Student: The target is inorganic pyrophosphatase from Actinomycetes.

Target sequence: MTGTSDRYFAALDELVGTSRVVIDRPAGTAHPRVPQAIYPLDYGYLDGTTGGDGDGIDVFVGVEEGLGVVGVLLTADVAKRDVEVKVLLDCSALEIVAARAFVSEVLEIGGVLVRRSPEREQAG

Starting minibinder: SILEYIGIEEFGMSKEQAEEFSDEAVHIAQKRAKKQSGIDMTPEEARKYLDQPEQLELIKLILKANQ

In silico complex, binder last:
Amino acid sequence: MTGTSDRYFAALDELVGTSRVVIDRPAGTAHPRVPQAIYPLDYGYLDGTTGGDGDGIDVFVGVEEGLGVVGVLLTADVAKRDVEVKVLLDCSALEIVAARAFVSEVLEIGGVLVRRSPEREQAG
Amino acid sequence: SILEYIGIEEFGMSKEQAEEFSDEAVHIAQKRAKKQSGIDMTPEEARKYLDQPEQLELIKLILKANQ
Repeated sequence: MTGTSDRYFAALDELVGTSRVVIDRPAGTAHPRVPQAIYPLDYGYLDGTTGGDGDGIDVFVGVEEGLGVVGVLLTADVAKRDVEVKVLLDCSALEIVAARAFVSEVLEIGGVLVRRSPEREQAG
Repeated sequence: SILEYIGIEEFGMSKEQAEEFSDEAVHIAQKRAKKQSGIDMTPEEARKYLDQPEQLELIKLILKANQ
């Protein structure tokens, strides 16, 4: 149902708006466990939320300040037995592709991109 | 630019697609430099930065994944 995805992204807007965004893997830095994997954009978490291993919800942060939540990457990693949501915040179209490519091609983790509905972009 | 050439020759972009891609990459580089370091790059400075081998390799990886 189209209204269901609107509520999901509206809730993410609220989590982002009420949380501190912490960047702990700036663009250009190496992944801590895969040193040849270089982050193509800023990556971090929403401080004050609960996500992975006691850290907040993961977020990729682009350069389009004020654009807001544009989608999510849904990841499933069989080796880790882990399913996560990675928020795409302030990401341009190219940055969305870069984030997806990093997860699926560089880190080789199963991932599904869910883009936010274009009709909601105009409400901001 | 080297990015436009790579887009056309290695990834099959039209000239127009390659120009748009290059412009987007320049835009992102300018905004990231401002965000991370407070530096106001000109478009020419951003293109020169993106021509560096490390940046070209990252960009090729992204383009390959998008095929």

Tutor: All the structures and binding outcomes here are predictions, with no measured affinities behind them.

Student: What does R32Q/Q36N do to the binder?

Tutor: It is predicted to improve binding and becomes the working design. On binder helix 2, Gln32 gives up arginine's salt bridge to target Glu95, but still rests against Ala27 and hydrogen-bonds to the Pro40 backbone. The shorter Asn36 keeps the hydrogen bond to target Asp42. Compact amides may suit these loops, though neither substitution can take the credit alone.

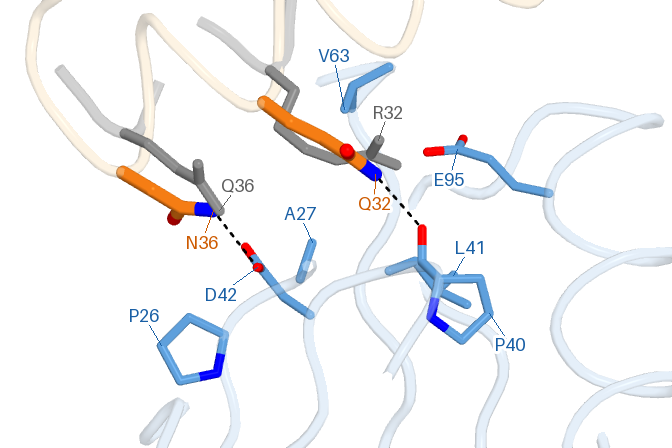
R32Q/Q36N near target Ala27, Pro40, Asp42 and Glu95, with old side chains gray, new ones orange and target residues blue. Only one of the repeated predictions is pictured each time, with dashes for its possible hydrogen bonds; only those that persist from model to model count as bonds in the text.

Student: What happens with K31R/L61F on top of that?

Tutor: That design ranks worse, so we leave it behind. Arg31 retains lysine's contact with target Val63, adding a hydrogen bond to its backbone and a salt bridge to Glu65. On binder helix 4, Phe61 lies against target Glu105 and Val106, which leucine only grazes. Binder Glu24 gains a hydrogen bond to the target's Leu94 backbone, while binder Leu58 loses target Pro40. That loss might matter, but added contacts evidently don't guarantee a better prediction.

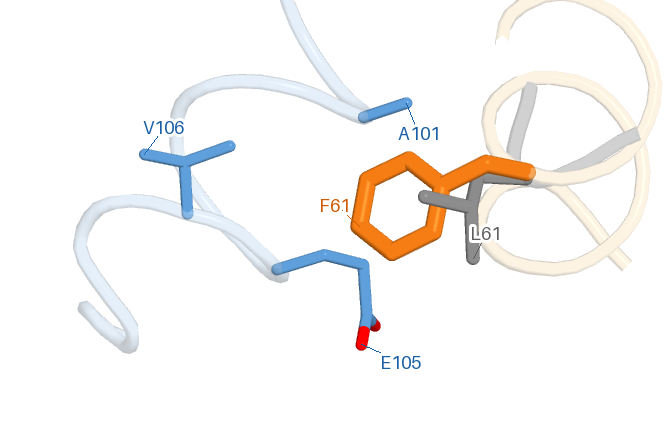
L61F beside target Ala101, Glu105 and Val106.

Student: How does K35H/N36I fare?

Tutor: It is predicted to impair binding severely, and no reliable bound arrangement emerges. In the working design, Lys35 forms a salt bridge with target Asp42 and Asn36 hydrogen-bonds to the same residue. Histidine is shorter than lysine and mostly neutral, and isoleucine's side chain cannot hydrogen-bond, so the pair probably leaves that carboxylate poorly partnered.

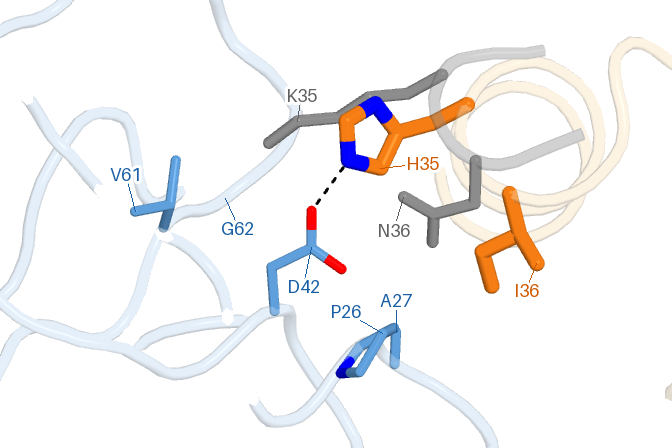
K35H/N36I with target Pro26, Ala27, Asp42, Val61 and Gly62.

Student: And K35R alone?

Tutor: It is a far better predicted binder, and our new working design. Arg35 preserves the salt bridge to target Asp42, while also lying against Ile23 and hydrogen-bonding to the backbones of Val61 and Gly62. Its broad guanidinium group can donate hydrogen bonds to several partners at once, which probably explains its advantage over lysine's single amino group.

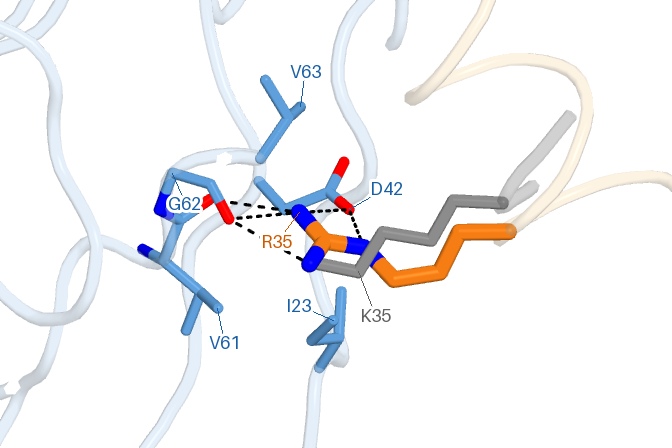
K35R among target Ile23, Asp42, Val61, Gly62 and Val63.

Student: What about R35H/L58A?

Tutor: This ranks far worse, with no dependable placement on the target, so Arg35 and Leu58 stay. Histidine is unlikely to reproduce arginine's reach to target Asp42 and the nearby backbone. Alanine removes most of the side chain with which Leu58 covers target Ile38 and Pro40. Either change could contribute.

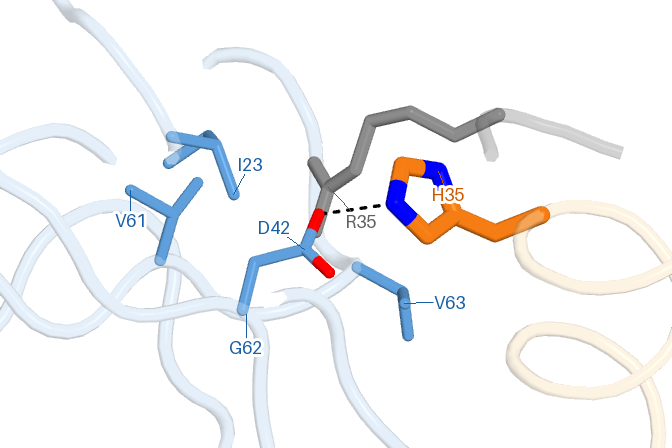
R35H with target Ile23, Asp42, Val61 and Gly62.

Student: Where does Q32Y/L61V land?

Tutor: It is a poorer predicted binder and is dropped. Tyr32 spreads across target Ala27, Leu41, Asp42, Gly62 and Val63, and hydrogen-bonds to Glu95 and the Val61 backbone. However, glutamine's bond to the Pro40 backbone goes, and binder Arg35 loses touch with target Ile23. The binder's new Val61 meets target Glu105. The bulky ring may crowd the arginine's site, though the valine could also be responsible.

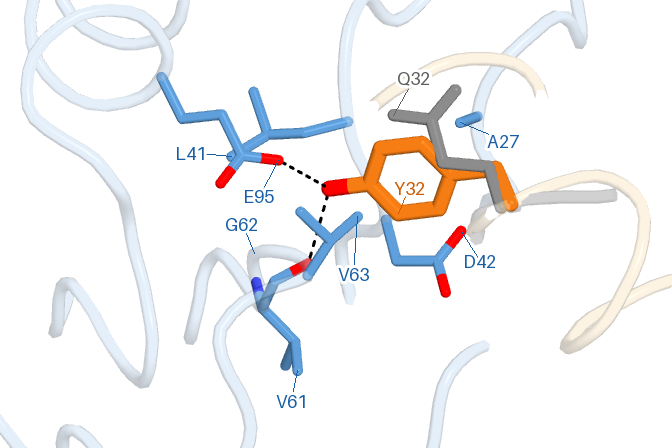
Q32Y among target Ala27, Leu41, Asp42, Val63 and Glu95.

Student: Suppose both 35 and 36 become lysine, R35K/N36K?

Tutor: Predicted binding is greatly impaired, and the working design stands. Lys35 keeps the salt bridge to target Asp42 but lacks arginine's contacts with Ile23, Val61 and Gly62. Lys36 trades asparagine's contacts with target Pro26 and Asp42 for a hydrogen bond to the Ala27 backbone. Binder Ala65 picks up target Glu105. Together with K35R, this suggests that the site rewards shape and hydrogen bonding beyond positive charge alone.

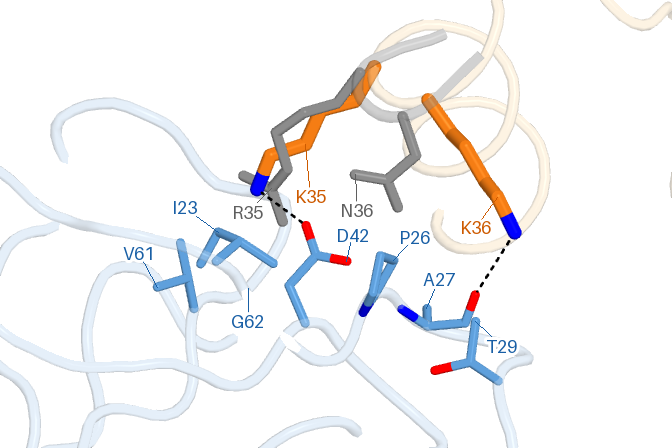
R35K/N36K near target Ile23, Pro26, Ala27 and Asp42.

Student: What comes of E4Y/L58R?

Tutor: The pair is predicted to stabilize the complex, and both substitutions carry forward. Position 4, on binder helix 1, makes no lasting target contact as glutamate or tyrosine. Arg58 still leans on target Ile38, presumably through its nonpolar stem, but lacks leucine's contact with Pro40. These contacts don't explain the gain. Both changes make the binder less negative, which might suit this acidic target, but that is conjecture.

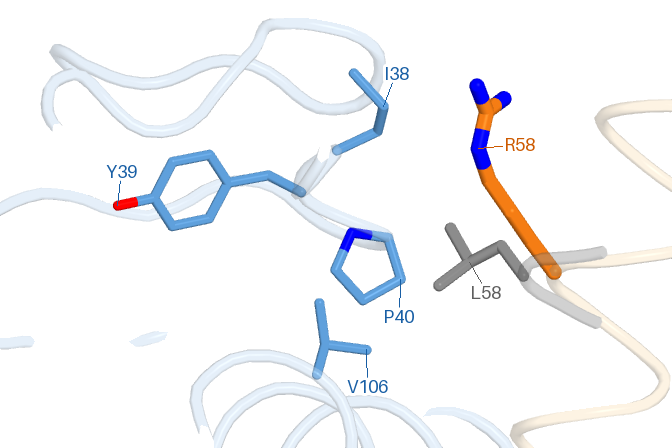
L58R beside target Ile38, Tyr39, Pro40 and Val106.

Student: What is the effect of F21Y?

Tutor: It ranks far worse, so Phe21 remains. Either ring, on binder helix 2, sits against target Leu94, and the only listed difference is that binder Asn36 loses target Pro26. The added hydroxyl may be awkward in nonpolar surroundings or may shift the helix, but the contacts hardly account for so large a drop.

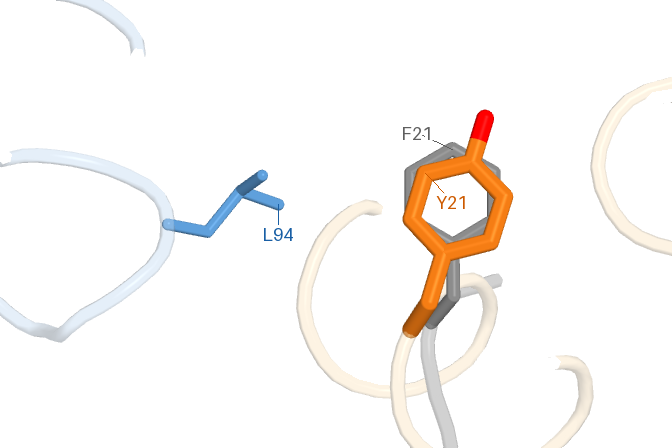
F21Y next to target Leu94.

Student: And E24Q?

Tutor: Predicted binding is essentially unchanged, and we keep Glu24. The glutamate hydrogen-bonds to target Ser92 and lies against Leu94, whereas glutamine only brushes those residues and Glu64. Elsewhere, binder Leu61 gains target Val106 and binder Asn36 loses target Pro26. The charge at 24 therefore seems dispensable. Also, losing Pro26 carries no evident penalty here, making it a weak explanation for F21Y.

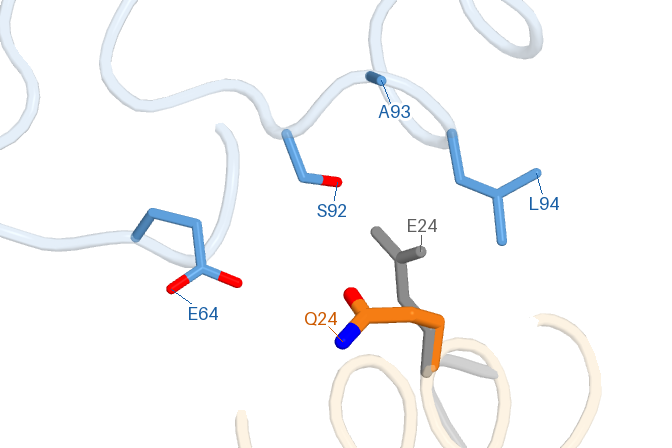
E24Q near target Glu64, Ser92 and Leu94.

Student: How about L61K?

Tutor: It is predicted to destabilize the complex and isn't kept. Binder Leu61 lightly touches target Glu105 and Val106. Lysine could in principle pair with that glutamate, but it finds no consistent partner. Binder Arg58 also loses target Ile38, while Glu24 gains a hydrogen bond to the target's Leu94 backbone. Perhaps leucine helps seat helix 4, and a positive charge one turn from Arg58 disturbs it.

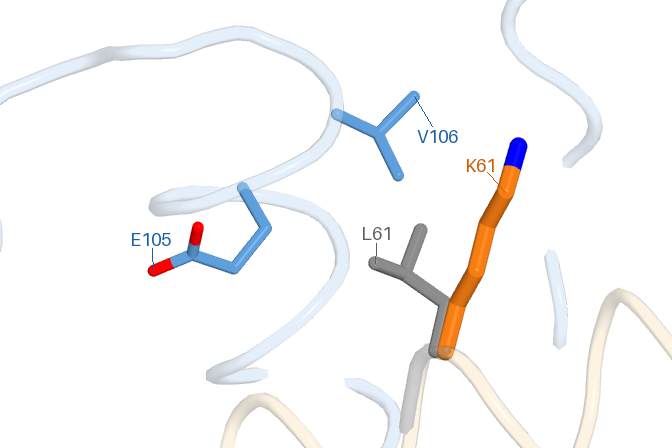
L61K beside target Glu105 and Val106.

Student: What do the predictions say about E24V/A65S?

Tutor: It is a much poorer predicted binder, without a trustworthy docked structure, and is set aside. Valine cannot make Glu24's hydrogen bond to target Ser92. Serine puts a hydroxyl where binder Ala65 fits against target Ala101 and Glu105. Since E24Q loses that hydrogen bond at little cost, other causes seem likelier. For instance, both new residues favor helices less than those they replace.

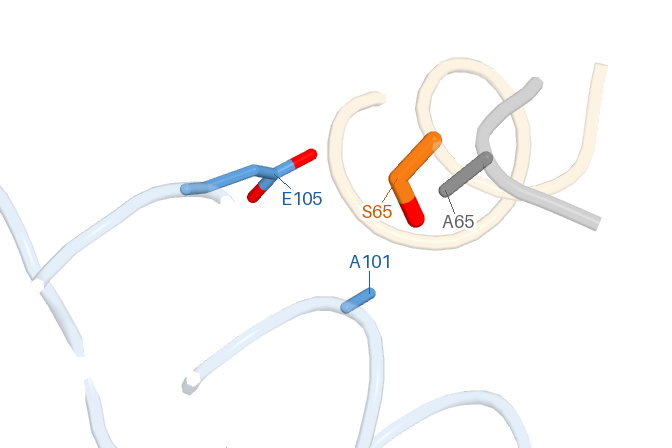
A65S facing target Ala101 and Glu105.

Student: What does L3I/E57A give?

Tutor: It ranks worse, so the working design is unchanged. Neither position 3 on binder helix 1 nor position 57 on helix 4 holds a persistent target contact, before or after. Any effect is presumably indirect, perhaps through the binder's own fold.

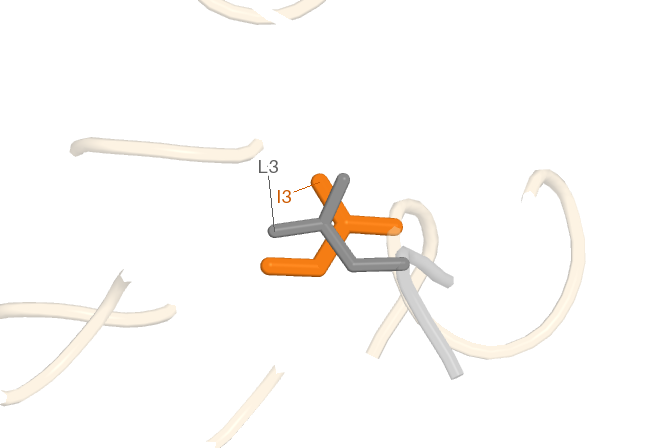
L3I, with no target residue close enough to be drawn.

Student: And K31L/Q32I?

Tutor: These are predicted to impair binding sharply, leaving the binder's position uncertain, and we discard them. Lys31 ordinarily lies along target Val63, while Gln32 touches Ala27 and hydrogen-bonds to the Pro40 backbone. Isoleucine cannot supply that bond, and leucine removes a positive charge near an acidic target loop. This patch may need polar tips as well as nonpolar contact.

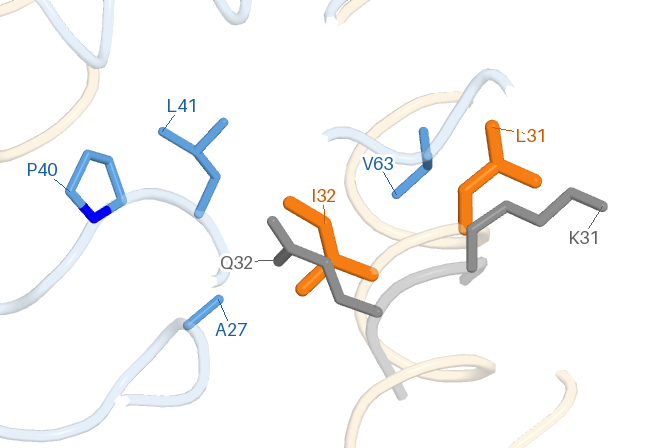
K31L/Q32I near target Ala27, Pro40, Leu41 and Val63.

Student: How does I28Y/R58H compare?

Tutor: It ranks far below the working design, which we retain, and has no convincing bound structure. Binder Ile28 nestles among target Val63, Leu94 and Glu95, where a tyrosine may simply be too large. Histidine may also fail to replace Arg58 against target Ile38. The two effects can't be separated.

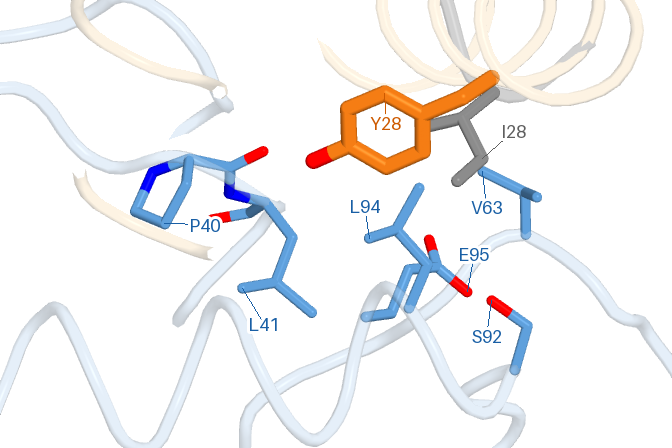
I28Y laid onto the earlier design's pose, with target Val63, Leu94 and Glu95.

Student: What about H27F/N66I?

Tutor: This is a poorer predicted binder and isn't adopted. Binder His27 hydrogen-bonds to target Glu64, whereas phenylalanine only makes contact with Val63. Position 66 touches target Val97 as either asparagine or isoleucine. The lost hydrogen bond is a plausible cause, though isoleucine may contribute.

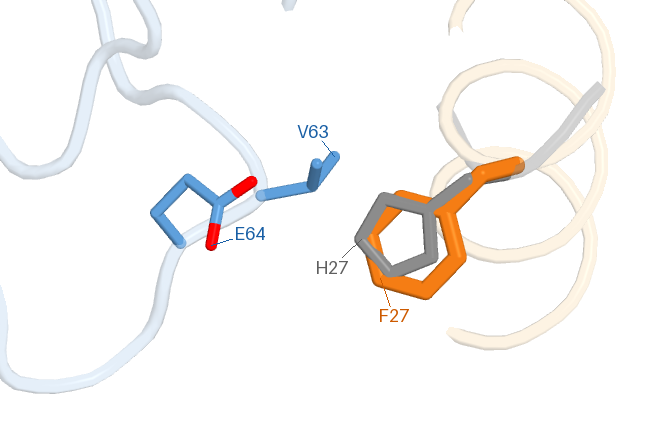
H27F beside target Val63 and Glu64.

Student: Which design comes out best overall?

Tutor: The one carrying E4Y/R32Q/K35R/Q36N/L58R. It ranks far better than the start, and its interface is predicted with confidence.

Its sequence: SILYYIGIEEFGMSKEQAEEFSDEAVHIAQKQAKRNSGIDMTPEEARKYLDQPEQLERIKLILKANQ

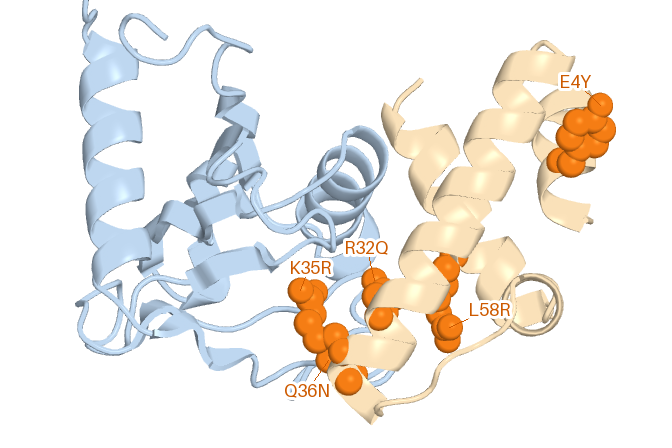
The final complex, with the target pale blue, the binder pale orange and side chains that differ from the start as orange spheres.

Student: So what does this target want from a binder?

Tutor: Most clearly, the predictions favor arginine at binder position 35, pairing with target Asp42 and bonding to the Val61 and Gly62 backbones. Around it on helix 2, they favor amides at 32 and 36 for the target's Pro40 backbone and Asp42, histidine at 27 for Glu64, and lysine at 31 along Val63. Binder Phe21 and Ile28 supply nonpolar cover for target Leu94, while position 24 accepts glutamate or glutamine.

On helix 4, the favored design sets Arg58 against target Ile38, Ile62 against Val97 and Ala98, a small Ala65 against Ala101 and Glu105, and Asn66 against Val97.

Single substitutions argue against lysine at 35 or 61 and tyrosine at 21. Paired ones suggest, less firmly, avoiding histidine at 35, bulky rings at 28 or 32, and nonpolar replacements for the polar residues of helix 2. The predictions favor preserving the fit around target Asp42 over simply adding contacts.